Side-chain replacements in a minibinder against a Neptunomonas MarR family regulator

The surface covered by the binder spanned several helices and connecting loops of the target, a MarR family winged helix-turn-helix transcriptional regulator from Neptunomonas. It held a patch of tyrosine, proline and leucine side chains, with polar and charged residues around it. Every structure and outcome described here was computed, and none was measured.

Target sequence: MTNTSTLSPIDERLCFALYSTSQAIIKKYKKSLAKLNMTYPQYLAYLVLSGQDSMIVKDLGQALYLDSATLTPLLKRMEQSGLVTRQRASDDERKVMISLTPKAKALHDDIATIQKEVACSTGLAPECFNALLTQLHDLNQQLRTPQADTTPCS

Starting binder, 89 residues: SEERERLEHFLRMDFLLREMIRAIDAGDEEAFYRYWRRFPEEGDDSTEELLMHISQLLRLPSGDKAGMFAVIRAMLVAFRAEMRRDFFQ

This is the structural model for those sequences.
């Protein structure tokens, strides 16, 4: 419908669609997480850590796509809230090990309930939810794979 | 005092957000990173989400830097507007 010389309207911008959808989902999480005195980024760190007994900060950063300089203040606040412990690794003082505390592990069922509530609030049937999630994972992998430079329009 | 510290924190955050937006508008990546580097230490629970999202975008191995910074700019503008509204409300 539009010619190639016009800018695509905002409702055709994938970046804005993803951005606004992410904001909406995060808002739903924030309401419930506030009852646990947990922020959404802290919740993401919690999830990665719950899958392992402990991990170095660098690996946690890789899982969350964050560098250590960004992640360290987040982890300090989680430590102050009693959610994690930070210890230098015995084999390398440069490695900082992060583990969930017993207090944090006790939140497991509350977190699982929040996950169910937010998933239901999307209104997506399970198969549609999983299909969308798979598409987003594939897109994310594609965007993080180095590409040949974009050639100018011919 | 507690009220004075809240004002000083607000002013530091507002300054950093403003200068990062200005740096993007000027196409000055070096200035952007200079102010961005200070942002994590000035943050608190309220800025963690913004910090996470921008940090993740900056780690993308992408050739479309202009598009990336346009999204970051939109995030900074929206957050700054909300932060100012909450502080003066």
């Amino acid at each position: 419908m539009t010619n190639t010389s016009t800018l695509s309207p905002i409702d055709e911008r994938l970046c804005f669609a993803l951005y606004s959808t992410s904001q909406a989902i995060i808002k739903k999480y924030k309401k419930s997480l506030a009852k646990l005195n947990m922020t959404y980024p802290q919740y993401l760190a919690y999830l990665v850590l719950s899958g392992q007994d402990s991990m170095i900060v660098k690996d946690l950063g890789q899982a969350l796509y964050l560098d250590s300089a960004t992640l360290t203040p987040l982890l300090k606040r989680m430590e102050q809230s009693g959610l994690v412990t930070r210890q230098r690794a015995s084999d390398d003082e440069r490695k900082v090990m992060i583990s969930l505390t017993p207090k944090a592990k006790a939140l497991h069922d509350d977190i699982a309930t929040i996950q169910k509530e937010v998933a239901c609030s999307t209104g997506l049937a399970p198969e549609c939810f999983n299909a969308l999630l798979t598409q987003l994972h594939d897109l994310n992998q594609q965007l993080r794979t180095p590409q040949a430079d974009t050639t100018p329009c011919s | 005092s507690e009220e004075r510290e809240r004002l000083e924190h607000f002013l530091r955050m507002d300054f950093l957000l403003r200068e990062m937006i200005r740096a993007i508008d000027a196409g000055d990546e070096e200035a952007f990173y200079r102010y961005w580097r200070r942002f994590p230490e000035e943050g608190d629970d309220s800025t963690e989400e913004l910090l996470m999202h921008i940090s993740q975008l900056l780690r993308l191995p992408s050739g479309d830097k202009a598009g990336m910074f346009a999204v970051i700019r939109a995030m900074l503008v929206a957050f700054r507007a909300e932060m100012r509204r909450d502080f003066f409300q």

In the starting model, the binder's third helix lay across this surface. Near one end, binder residues D45 and E48 formed salt bridges with target R77. In the middle, binder M52 sat among the nonpolar side chains, and past the other end, binder L60 and P61 rested against target R144. Each mutant was made from the working design, the best one so far, and compared with it. Replacements always refer to binder residues.

Mutant 1 was D44Y/M52I. Binder D44, in a loop, had only grazed target R77, while M52 had packed against target Y40, P41, L44 and L66. Predicted affinity was lower, and the model gave no reliable placement of the binder. Isoleucine is hydrophobic too, but it branches close to the backbone and may not reach into the patch as flexible methionine does. The bulky new tyrosine could also have been responsible.

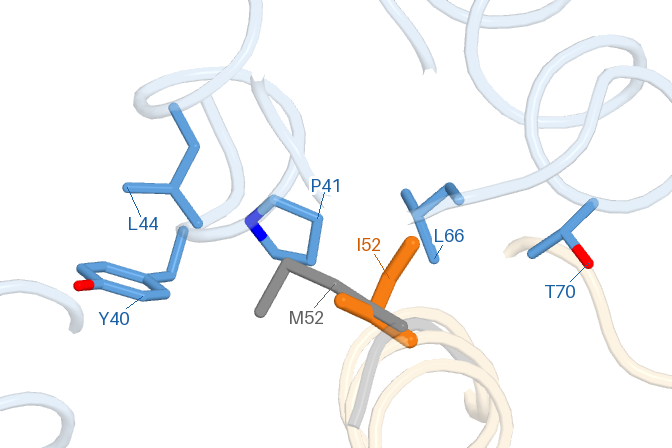
M52I among target Y40, P41, L44 and L66, with the old side chain in gray, the new one in orange and target residues in blue. The close-ups each come from a single predicted structure, whose polar contacts are dashed; the text counts only contacts that most of the models share.

Mutant 2, E41D/A78V, changed two peripheral positions. Binder E41 had brushed target P73, and A78 had made no consistent contact with the target. The pair underperformed in silico and left the binding position uncertain. The contacts did not explain this, although aspartate and valine both favor helices less than the residues they replaced.

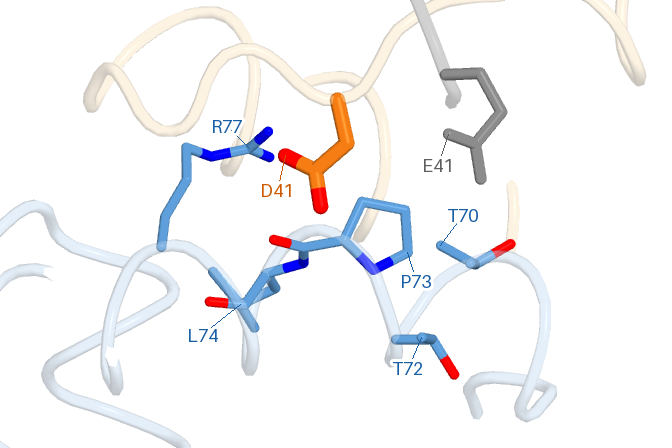
E41D near target T70, P73 and R77, with the mutant laid onto the earlier design's pose.

Mutant 3 carried E48P/S55A. Binder E48 had hydrogen-bonded to target T39 and Q42, packed against P41 and L74, and paired with R77. Binder S55 had hydrogen-bonded to target T70. This mutant was predicted to bind worse, with no dependable model of the complex. Proline removes the negative charge and tends to disrupt a helix, while alanine lacks serine's hydroxyl, so either could have done the damage.

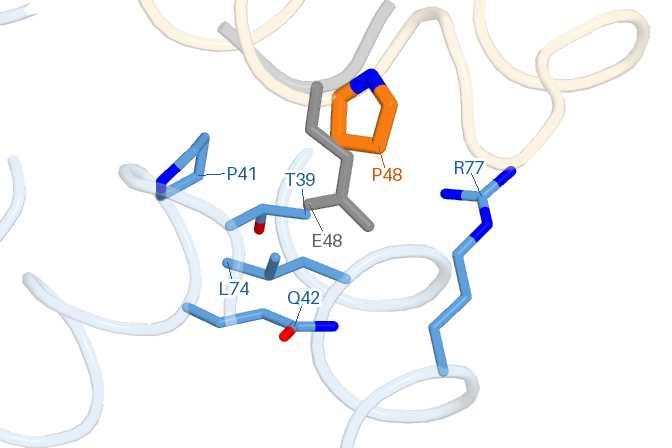
E48P beside target T39, P41, Q42, L74 and R77.

Mutant 4 combined W36Y/R59Q/M75L. Binder W36 had no persistent target contact, R59 had lain against target Y65 and L66, and M75 against target Y19. Predicted affinity was essentially unchanged, and the starting sequence remained the working design. The new Y36 hydrogen-bonded to target D67 and T70 and packed against D67 and A69, while Q59 touched L66 and D67. However, L75 made no lasting contact, binder S55 lost its bond to target T70, and binder L60 left target R144. Gains and losses may have cancelled.

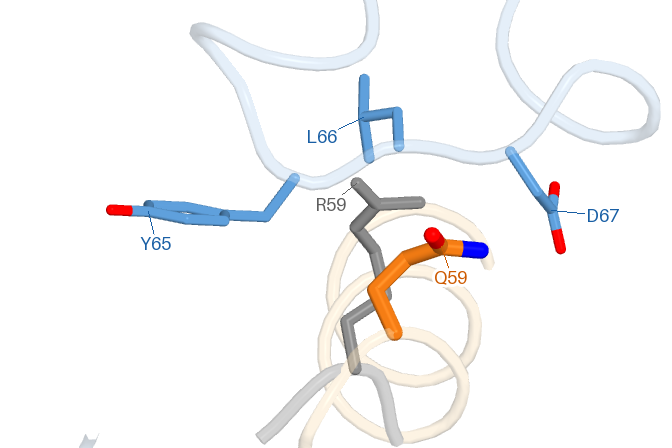
R59Q next to target Y65, L66 and D67.

In mutant 5 the replacements were P40F/D44E/Q56H. Binder P40 had lightly touched target A69 and P73, and D44 had skimmed R77. Binder Q56 had hydrogen-bonded to the backbone of target L64 and packed against Y65 and L66. Predicted affinity decreased, and the binder could not be placed with confidence. Phenylalanine may have been too large for position 40, or histidine's ring a poor fit at 56, but the effects could not be separated.

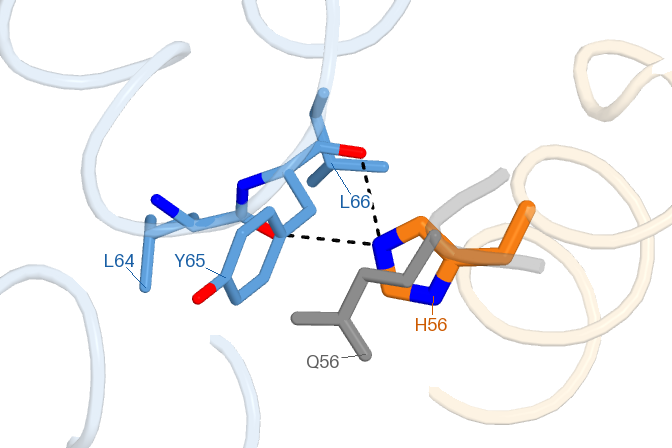
Q56H alongside target L64, Y65 and L66.

Mutant 6 was L51N/S55K/M75V. Binder L51 and S55 had both contacted target T70, the serine through a hydrogen bond, and M75 had touched target Y19. The mutant underperformed in silico, with no trustworthy bound arrangement. A long, charged lysine plausibly crowded the space that serine had occupied, and asparagine and valine may have made their helices less stable.

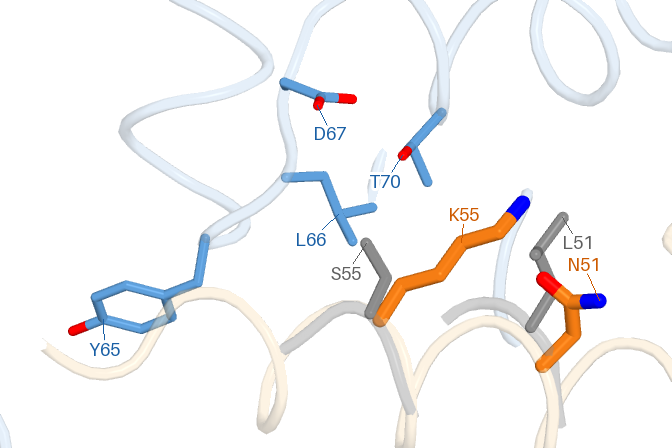
S55K and L51N near target L66, D67 and T70.

Mutant 7 introduced D44E/R59H/L60V. Binder D44 had been at the fringe of target R77, R59 had packed against Y65 and L66, and L60 against R144. Predicted affinity was lower, and the docking was unresolved. Histidine and valine are shorter than the residues they replaced and may have fallen short of their partners. D44E had also been in mutant 5, so it could not be cleared.

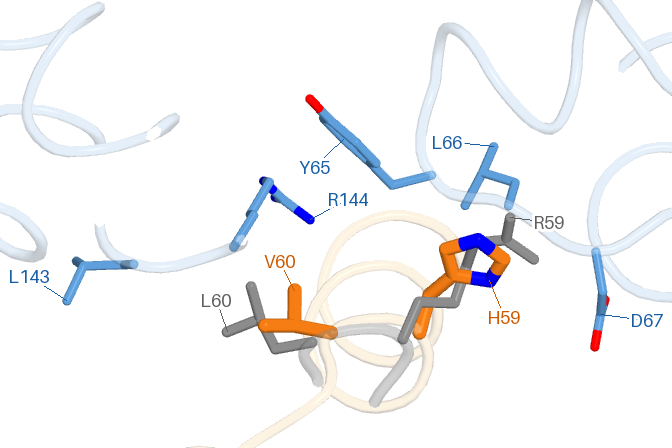
R59H and L60V with target Y65, L66, D67 and R144.

Mutant 8 consisted of L51Q/M52E/P61M. Binder L51 had rested on target T70, M52 on the patch around Y40 and L66, and P61 on R144. It was predicted to bind worse, and no convincing complex emerged. M52E was the likeliest cause, since burying a carboxylate among nonpolar side chains is costly, though it was not tested alone.

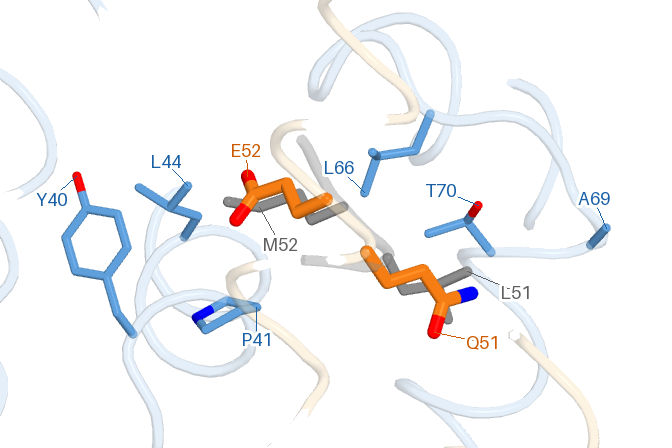
M52E and L51Q facing target Y40, P41, L44, L66 and T70.

Mutant 9 was G43W/S55F/L60Q. The backbone of binder G43 had hydrogen-bonded to target R77, S55 had bonded to T70, and L60 had leaned on R144. Predicted affinity decreased, and the binder's position was again in doubt. Glycine permits loop shapes that tryptophan does not, which may have mattered for that backbone bond. Position 55 had now been tried with alanine, lysine and phenylalanine, always alongside other replacements, and the results were consistent with a need for a small hydroxyl side chain.

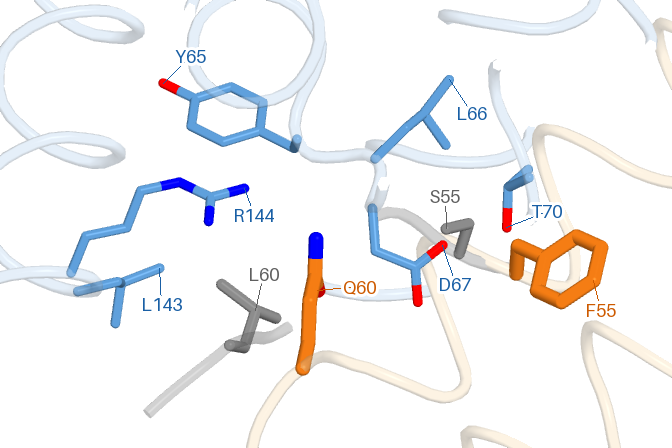
S55F and L60Q near target L66, D67, T70 and R144.

Mutant 10 brought together D44Q/E49N/P61Q. Binder D44 had made marginal contact with target R77, E49 had formed a salt bridge with K30, and P61 had packed against R144. This combination underperformed in silico and yielded no credible pose. Neutral asparagine cannot keep the salt bridge, and the mutant also gave up a negative charge near target R77 and a proline that may have stiffened its loop.

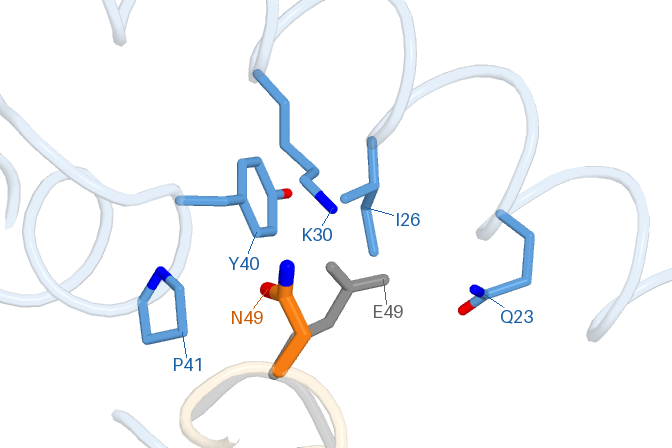
E49N near target I26, K30 and Y40.

Mutant 11 paired P40A/R59Q. Binder P40 had just reached target A69 and P73, and R59 had packed against Y65 and L66. Predicted affinity was much higher, and this became the working design. A40 lightly touched target A69, T70, P73 and R77, and Q59 packed against L66 and D67. Binder W36 gained a hydrogen bond to target D67, while S55 lost its bond to T70. Removing proline may have let the second helix settle better against the target. R59Q had brought no net gain in mutant 4, which hinted at P40A, but the other replacements there left the credit uncertain.

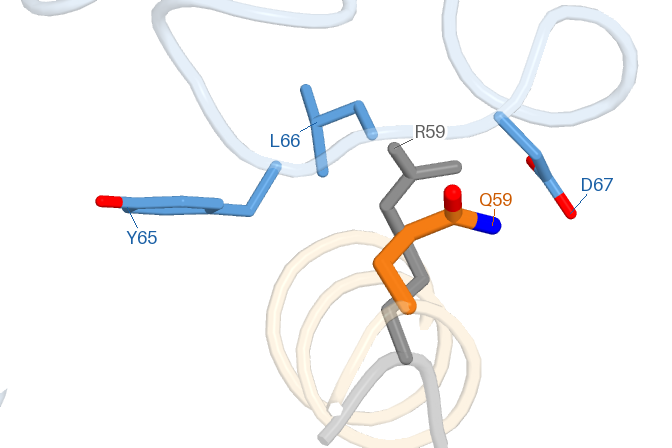
R59Q beside target Y65, L66 and D67.

Mutant 12 added A40L/Q56L to the new working design. Binder A40 had only skirted the target around A69 and P73, and Q56 had bonded to the L64 backbone while packing against Y65 and L66. The mutant was predicted to bind worse. L40 packed against target A69 and T70, and L56 kept Y65 and L66 but could not make the hydrogen bond. Binder S55 regained its bond to target T70 but lost its contacts with L66 and the D67 backbone, and W36 also lost its bond to D67. The larger residue at 40 may have nudged the binder away from that loop, in keeping with the result for phenylalanine in mutant 5.

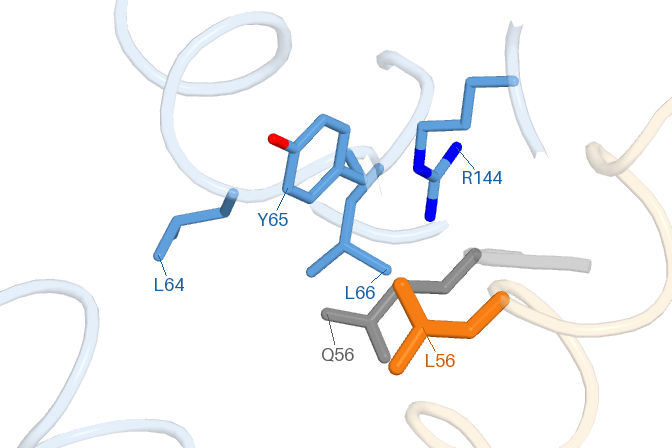
Q56L with target L64, Y65 and L66.

Mutant 13 was W36Y/L51A/Q56M. In the working design, binder W36 had hydrogen-bonded to target D67, L51 had only grazed T70, and Q56 had contacted L64, Y65 and L66. Predicted affinity increased, and all three replacements were carried forward. Y36 hydrogen-bonded to target D67 and T70 and packed against D67 and A69. The backbone of A51 bonded to target T70, and M56 packed against Y65 and L66. Binder E48 stopped packing against target T39 but kept its hydrogen bond there. Tyrosine's hydroxyl and the room freed by alanine probably suited the polar spot around T70, though no replacement was isolated. The bond to the target L64 backbone was lost here too, so it appeared dispensable.

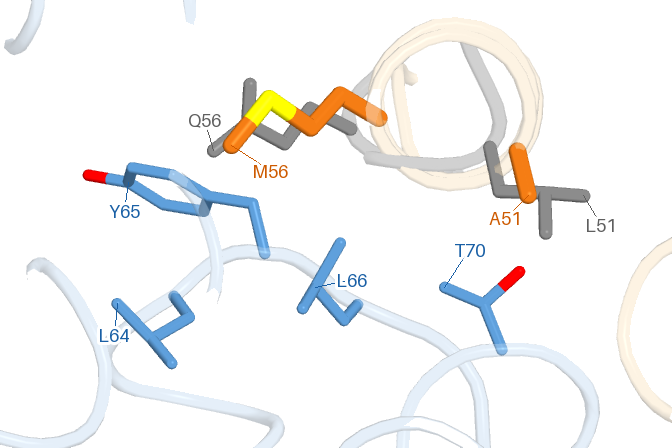
Q56M and L51A near target L64, Y65, L66 and T70.

Mutant 14 carried E48Q/M56V/Q59Y. Binder E48 had paired with target R77, bonded to T39 and packed against P41 and L74. Binder M56 and Q59 had both lain against target Y65 and L66, with Q59 also touching D67. Predicted affinity was much lower, and the model no longer placed the binder reliably. Glutamine keeps glutamate's shape but not its charge, so the lost salt bridge was a natural suspect, as in mutant 3. A short, branched valine and a bulky tyrosine could also have spoiled the fit against the target loop.

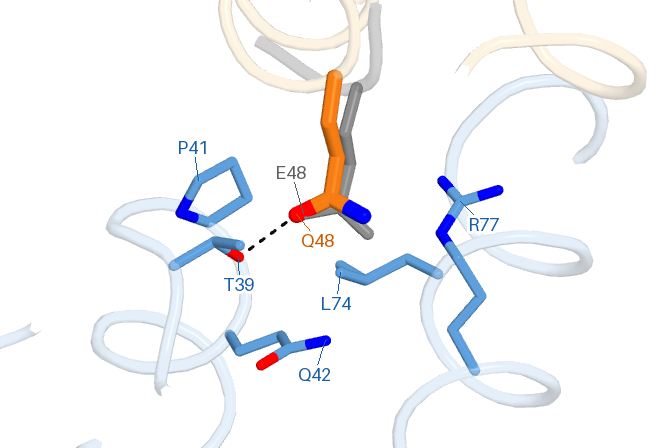
E48Q among target T39, P41, Q42, L74 and R77.

Mutant 15 was H9F/L76I/R80Y, at positions in the binder's first and fourth helices that had no regular contact with the target. It outperformed the working design in silico and replaced it. None of the new side chains made regular target contact either, so the interface did not explain the gain. Better packing within the binder was one possibility.

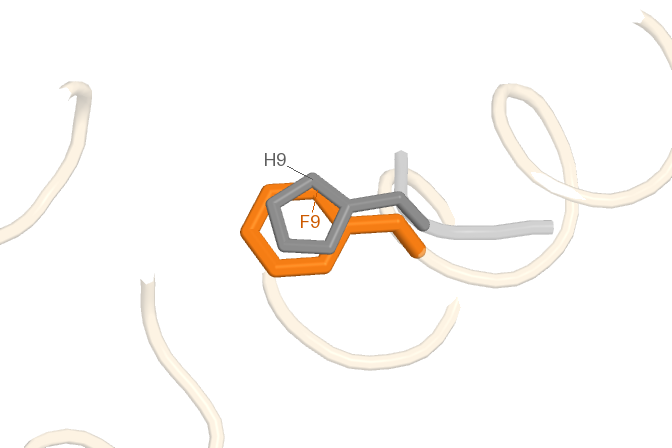
H9F, with no target residue close enough to be drawn.

Mutant 15 was the best design overall, with a confidently modelled interface and a much higher predicted affinity than the starting binder. It carried H9F/W36Y/P40A/L51A/Q56M/R59Q/L76I/R80Y.

Final sequence: SEERERLEFFLRMDFLLREMIRAIDAGDEEAFYRYYRRFAEEGDDSTEELAMHISMLLQLPSGDKAGMFAVIRAMIVAFYAEMRRDFFQ

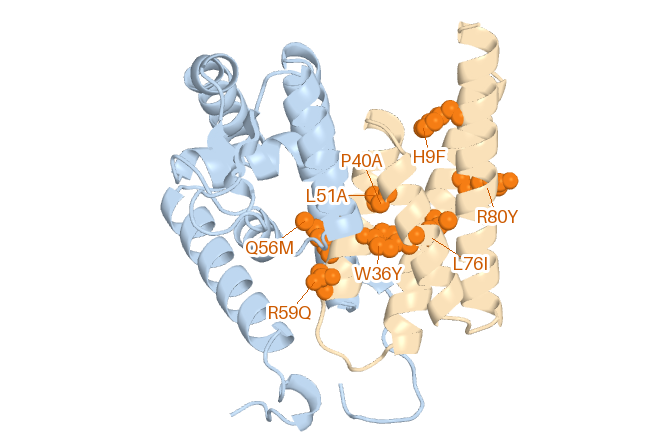
The final complex, with the target in pale blue, the binder in pale orange and the side chains that differ from the start as orange spheres.

Because replacements came in groups, the preferences at single positions remained inferences. The predictions favored acidic binder residues facing the target's basic ones, with D45 and E48 at R77 and E49 at K30. They favored flexible, hydrophobic methionines at binder position 52, against target Y40, P41, L44 and L66, and at 56, against Y65 and L66. Around target D67, A69 and T70, they favored hydroxyls from binder Y36 and S55, small alanines at 40 and 51, and glutamine at 59. Binder G43 kept its backbone bond to target R77, and L60 and P61 stayed against R144. On this evidence, the things to avoid were removing the binder's interface acids, placing a charge at 52, putting proline in the third helix, adding bulk at 40 or 55, and using branched or ring-bearing side chains at 56 or rings at 59.